Biochemist: The target is a TipAS antibiotic-recognition domain-containing protein from Eubacteriales.

Target sequence: MGEDYWYTIVQLFLVFPMWIEEVDKKYGSGTSNFIGKALKAYLGDYEPKLDKLYKNLTADLSKNPLSKEAQEIISHIVDETQRQHEVLKVEVGENYWSYQADQYLSEPILIKTLDNKYGSGASKFIGEALKFYAKNNKNQL

Starting minibinder: SKYLKRLLKRIKELGKKFIEFLDAVIELIKAINGGDEKKIIKALKKLIKAEKKSDKAYRKLVKLIQVNIIV

Structural biologist: All structures and binding effects here are computational predictions, not experimental measurements.

Biochemist: The first step is Asn68His, in the binder's tail. What does it change?

Structural biologist: Asn68 touches the target's Tyr7 and hydrogen-bonds to Thr8, Asp51 and Lys117. The predicted effect is negative. Histidine rests against Asp51 and Tyr54, keeping only the backbone bond to Lys117, so its ring may fit poorly here.

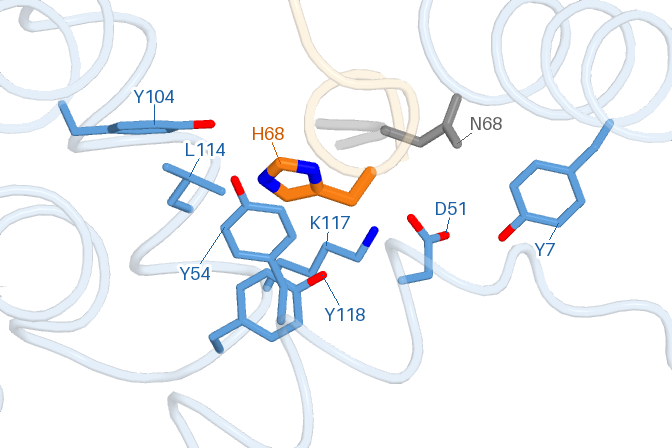
Asn68His near the target's Tyr7, Asp51, Tyr54 and Lys117, with the old side chain gray, the new one orange and target residues blue. Only one of the repeated predictions is pictured each time, with dashes for its possible hydrogen bonds; the text goes by what most predictions agree on, which may be fewer bonds.

Biochemist: What about Tyr3Arg + Val62Tyr + Ile65Phe?

Structural biologist: Tyr3, in the first helix, lies against the target's Gln103, Glu107, Ile109 and Leu110. Val62, in the second, meets Leu88, and Ile65 grazes Gln100, Tyr104 and Leu110. This design comes out behind in the prediction. Both new rings add contacts, but arginine touches only Tyr99 and Gln103. Losing hydrophobic cover may hurt, though no mutation is isolated.

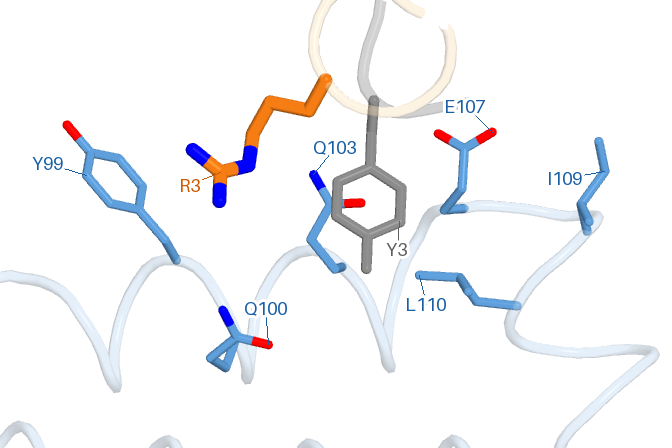
Tyr3Arg with the target's Tyr99, Gln103, Glu107, Ile109 and Leu110.

Biochemist: And Val71His, at the C-terminus?

Structural biologist: Val71 only brushes the target's Gln11. The mutation is predicted to be neutral. Histidine makes similarly glancing contacts, so the starting design remains the reference.

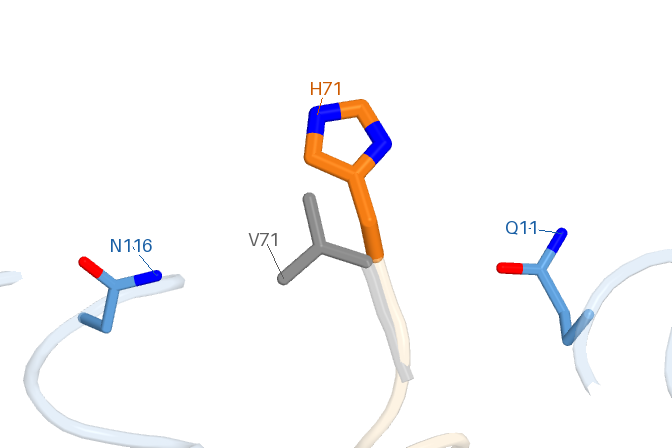
Val71His beside the target's Gln11 and Asn116.

Biochemist: Does Phe21Glu matter?

Structural biologist: Phe21, in the first helix, touches the target's Met1 and Trp6. The prediction is essentially unchanged. Glutamate merely skims Tyr5, suggesting that the ring's contacts are dispensable.

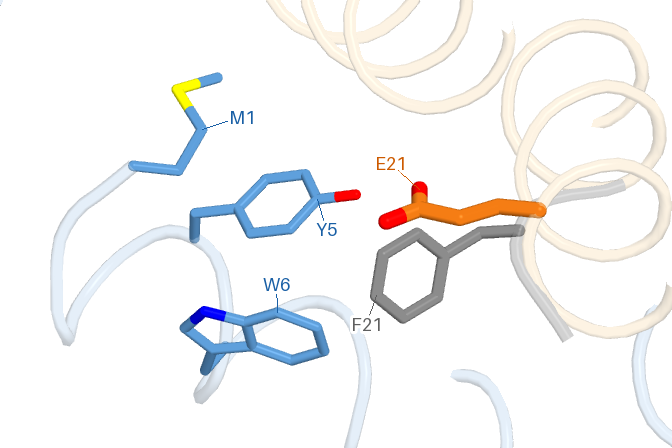
Phe21Glu near the target's Met1, Tyr5 and Trp6.

Biochemist: How about Phe18Ile, one turn away?

Structural biologist: Phe18 nestles among the target's Trp6, Ile9 and Phe13. The mutant is expected to be a weaker binder. Isoleucine reaches Trp19 but loses Trp6, and probably fills this aromatic pocket less well.

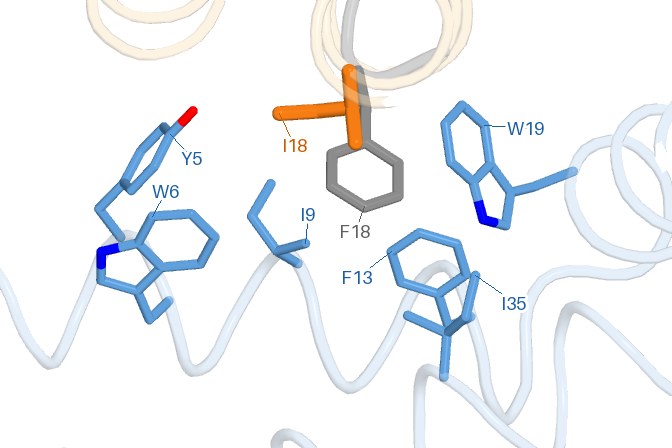
Phe18Ile among the target's Trp6, Ile9, Phe13 and Trp19.

Biochemist: Next is Lys12Glu + Gln66Pro + Ile69Asn.

Structural biologist: Lys12, in the first helix, grazes the target's Trp19. In the tail, Gln66 hydrogen-bonds to the target's Tyr54, Tyr96 and Tyr104, and Ile69 touches Leu114. The combination is predicted to be deleterious. Glu12 has no lasting contact, Pro66 touches only Leu50, and Asn69 keeps Leu114 while bonding to Tyr104. Either tail mutation could plausibly be responsible.

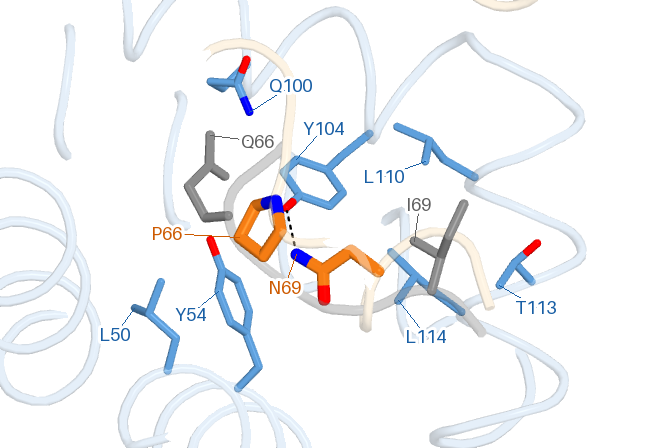
Gln66Pro and Ile69Asn with the target's Leu50, Tyr54, Tyr104 and Leu114.

Biochemist: What does Tyr3Trp + Phe21Leu + Tyr58Phe do?

Structural biologist: Tyr3 and Phe21 have the partners already described, and Tyr58, in the second helix, contacts the target's Tyr5, Thr8 and Leu88. The predicted effect is negative. Trp3 trades Ile109 for Tyr99, Leu21 hardly engages, and Phe58 adds Asp4. Since position 21 tolerates glutamate, the other mutations seem likelier causes.

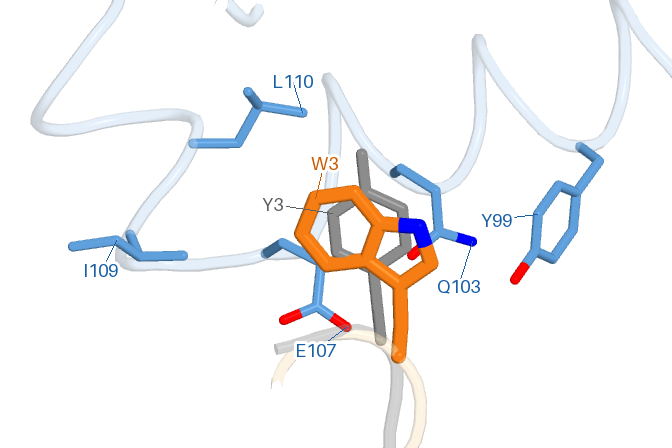
Tyr3Trp beside the target's Tyr99, Gln103, Glu107, Ile109 and Leu110.

Biochemist: And Lys12Glu + Tyr58Trp?

Structural biologist: Lys12 again skims the target's Trp19, while Tyr58 meets Tyr5, Thr8 and Leu88. The pair comes out ahead in the prediction and becomes the reference. Tryptophan keeps those partners and adds Asp4, whereas Glu12 sits near the like-charged Glu22. The larger ring may bury more surface, but the effects cannot be separated.

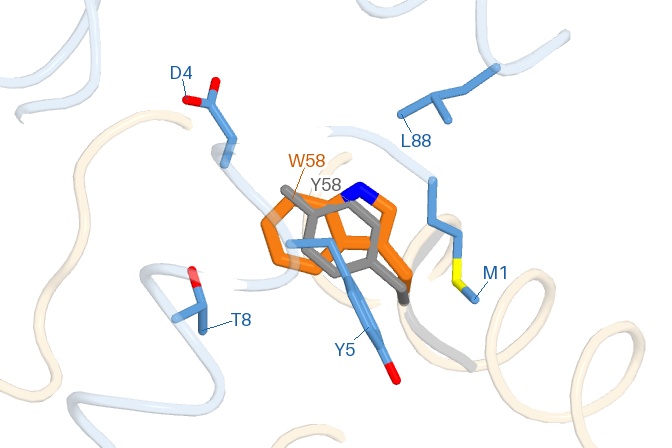
Tyr58Trp with the target's Asp4, Tyr5, Thr8 and Leu88.

Biochemist: What happens with Gln66Tyr?

Structural biologist: Gln66 bonds to the target's Tyr54, Tyr96 and Tyr104 and touches Thr81, Trp97 and Gln100. The mutant is expected to be a much weaker binder. Tyrosine lies against Gln84 and Leu88 instead, and the binder shifts, losing its contacts with Glu107 through Ser1 and Tyr3. This version of the tail apparently cannot accommodate the ring.

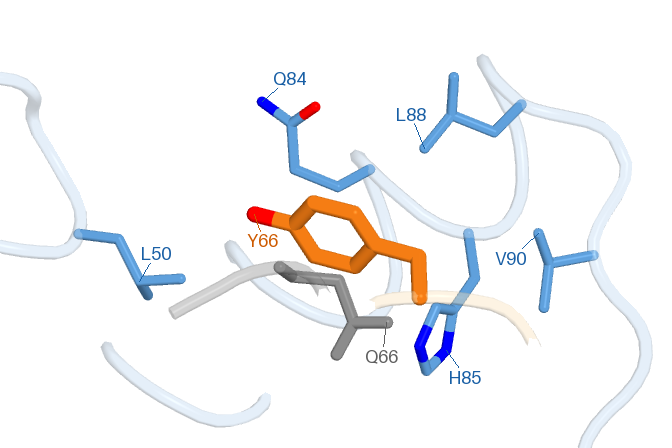
Gln66Tyr near the target's Gln84, His85 and Leu88, with the old binder laid onto the new pose.

Biochemist: And Asn68Val?

Structural biologist: Asn68 now touches the target's Tyr7, with a hydrogen bond to Thr8 and backbone bonds to Asp51 and Lys117. The mutation is predicted to be beneficial and joins the reference. Valine keeps the Lys117 bond and tucks among Asp4, Tyr7, Pro48 and Leu50. Compact nonpolar packing seems to suit this spot better than asparagine's bonds or histidine's bulk.

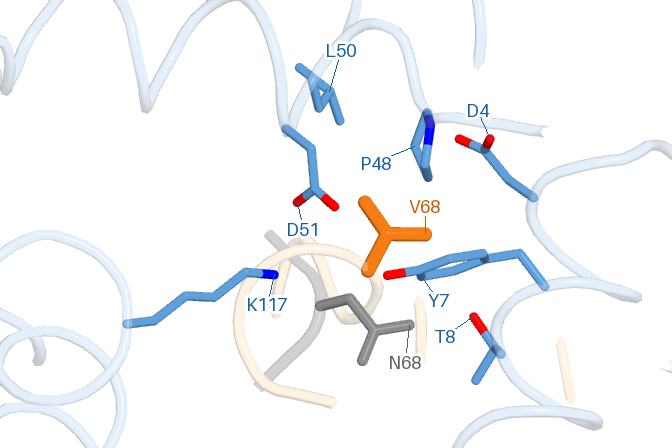
Asn68Val among the target's Asp4, Tyr7, Pro48 and Leu50.

Biochemist: How does Trp58Tyr + Ile69Asn fare?

Structural biologist: Trp58 covers the target's Asp4, Tyr5, Thr8 and Leu88. Ile69 now sits among Leu50, Tyr54, Tyr104, Leu114 and Tyr118, its backbone bonded to Lys117. The design comes out far behind in the prediction. Tyr58 loses Asp4, and Asn69 leaves the pocket for Tyr7 and Gln11. Vacating that hydrophobic site probably costs much, though the smaller ring may contribute.

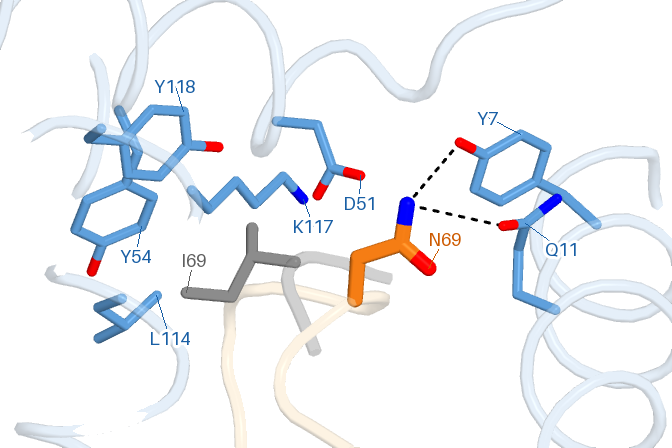
Ile69Asn with the target's Tyr7, Gln11, Tyr54, Leu114 and Tyr118.

Biochemist: What about Phe18Ile + Val68Thr?

Structural biologist: Phe18 contacts the target's Trp6, Ile9, Phe13 and now Leu39, while Val68 meets Asp4, Tyr7, Pro48 and Leu50. The predicted effect is negative. Ile18 loses Trp6 and Leu39, and Thr68 exchanges Leu50 for a hydrogen bond to Asp51. Phe18Ile is unfavorable alone, so threonine's share is unclear.

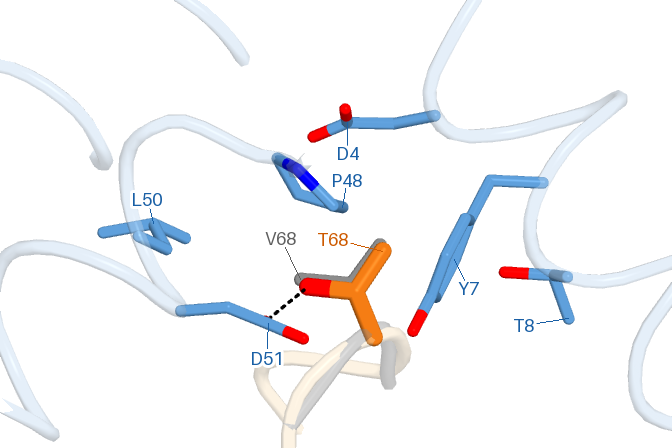
Val68Thr near the target's Tyr7, Pro48, Leu50 and Asp51.

Biochemist: And Leu22Ile + Ile26Val + Ile69Leu?

Structural biologist: Leu22 and Ile26, in the first helix, have no persistent partners in this reference, and Ile69 fills its hydrophobic pocket. The set is predicted to be neutral and is not kept. Ile22 and Val26 reach the target's Tyr27, while Leu69 retains Tyr54, Tyr104, Leu114 and Tyr118. Leucine seems an adequate substitute there.

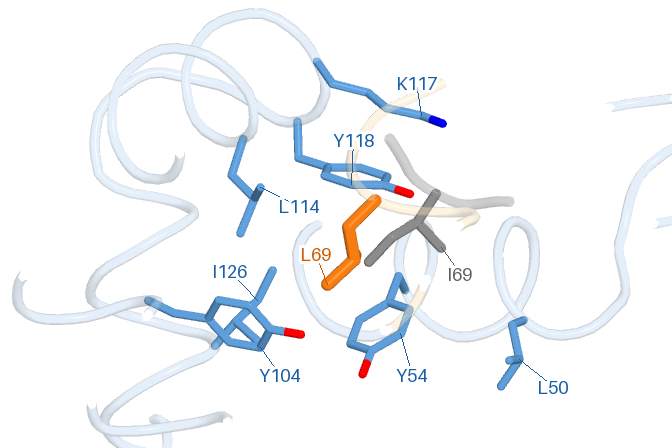
Ile69Leu among the target's Tyr54, Tyr104, Leu114 and Tyr118.

Biochemist: Next is Phe18Ile + Val71Asn.

Structural biologist: Phe18 occupies its aromatic pocket, and Val71 now rests against the target's Tyr7, Thr8 and Gln11. This is expected to be a far weaker binder. Ile18 again loses Trp6 and Leu39, and Asn71 only grazes Gln11 and Lys117. The drop exceeds those of the other Phe18Ile designs, hinting that valine matters once it is packed.

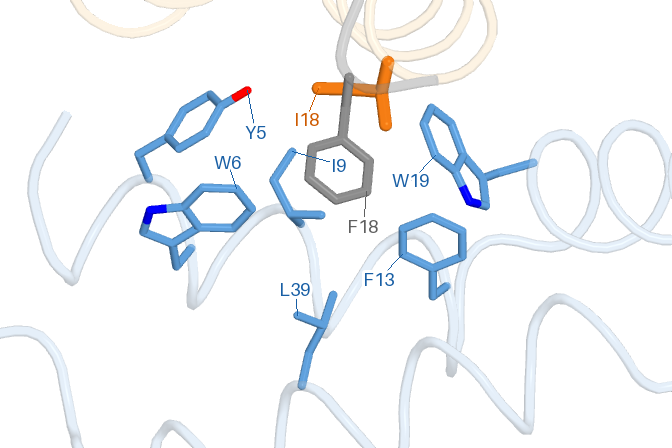
Phe18Ile with the target's Trp6, Phe13, Trp19 and Leu39.

Biochemist: What does Ala43Gly + Gln66Tyr + Val67Pro give?

Structural biologist: Ala43, in the second helix, has no regular target contact. Gln66 bonds to the target's Tyr54, Thr81 and Tyr104, and Val67 touches Thr8. The predicted effect is positive, making this the reference. Tyr66 hydrogen-bonds to Asp4 and Gln84 and leans on Leu50, Pro67 just brushes Thr8, and Gly43 stays clear. Proline, or the Val68 acquired since Gln66Tyr alone, may shape the tail to accept the ring, but no variant separates these possibilities.

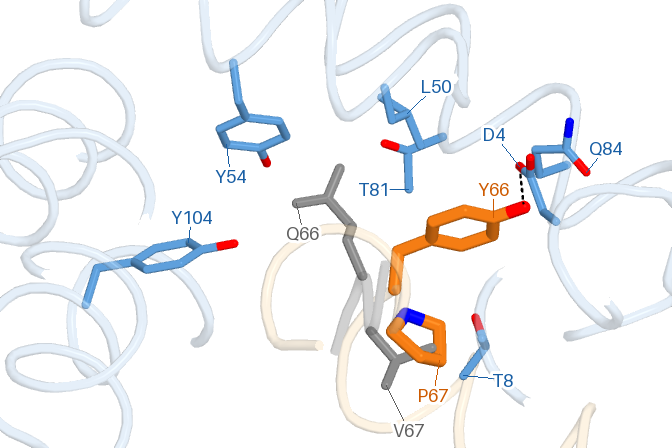
Gln66Tyr and Val67Pro near the target's Asp4, Thr8, Leu50 and Gln84.

Biochemist: And Glu12Trp?

Structural biologist: Glu12 lies against the target's like-charged Glu22. The mutant comes out level in the prediction and is not kept. Tryptophan removes that pairing and contacts Met18 and Trp19, but the binder's Leu8 loses Phe16 and Met18, perhaps cancelling any gain.

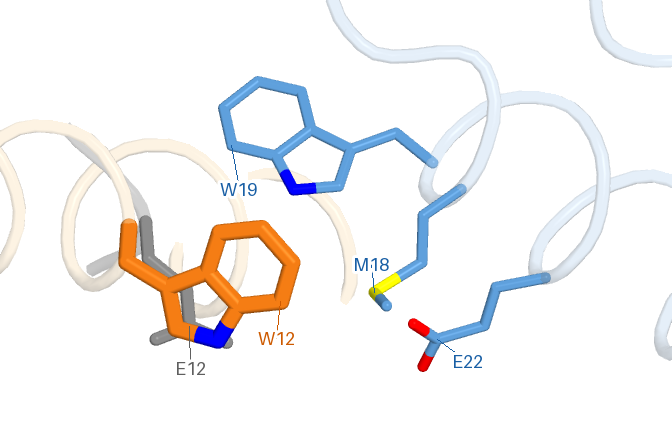
Glu12Trp beside the target's Met18, Trp19 and Glu22.

Biochemist: Which design is best overall?

Structural biologist: The one carrying Lys12Glu + Ala43Gly + Tyr58Trp + Gln66Tyr + Val67Pro + Asn68Val. It comes out far ahead of the start in the prediction, with a confidently modelled interface.

Final sequence: SKYLKRLLKRIEELGKKFIEFLDAVIELIKAINGGDEKKIIKGLKKLIKAEKKSDKAWRKLVKLIYPVIIV

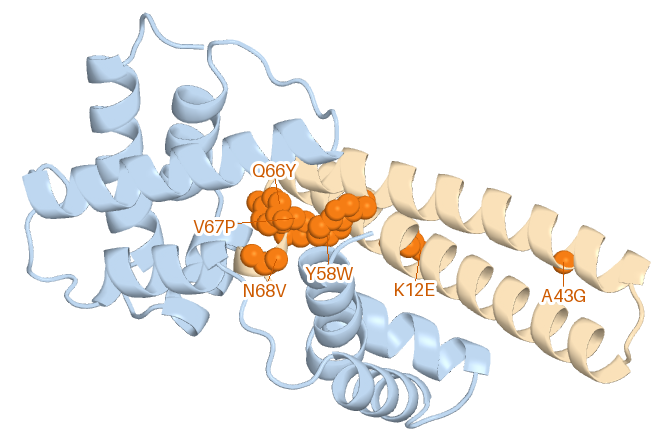
The final complex, with the target pale blue, the binder pale orange and side chains that differ from the start as orange spheres.

Biochemist: So what does this target want from a binder?

Structural biologist: The predictions favor well-fitted hydrophobic side chains along both helices and the tail. They support phenylalanine at binder position 18, against the target's Trp6, Ile9, Phe13 and Leu39. Less directly, they support tyrosine at 3, over Ile109 and Leu110, and tryptophan at 58, between Tyr5 and Leu88.

In the tail, they favor compact valine at 68, beside the target's Tyr7 and Pro48, isoleucine or leucine at 69, among Tyr54, Tyr104, Leu114 and Tyr118, and probably valine at 71. Tyrosine at 66 is favored only in the design that also has Gly43, Pro67 and Val68. Binder positions 12 and 21 appear tolerant.

They argue against shrinking Phe18, putting histidine at 68 or introducing Tyr66 into the original tail, and probably against asparagine at 69 or 71.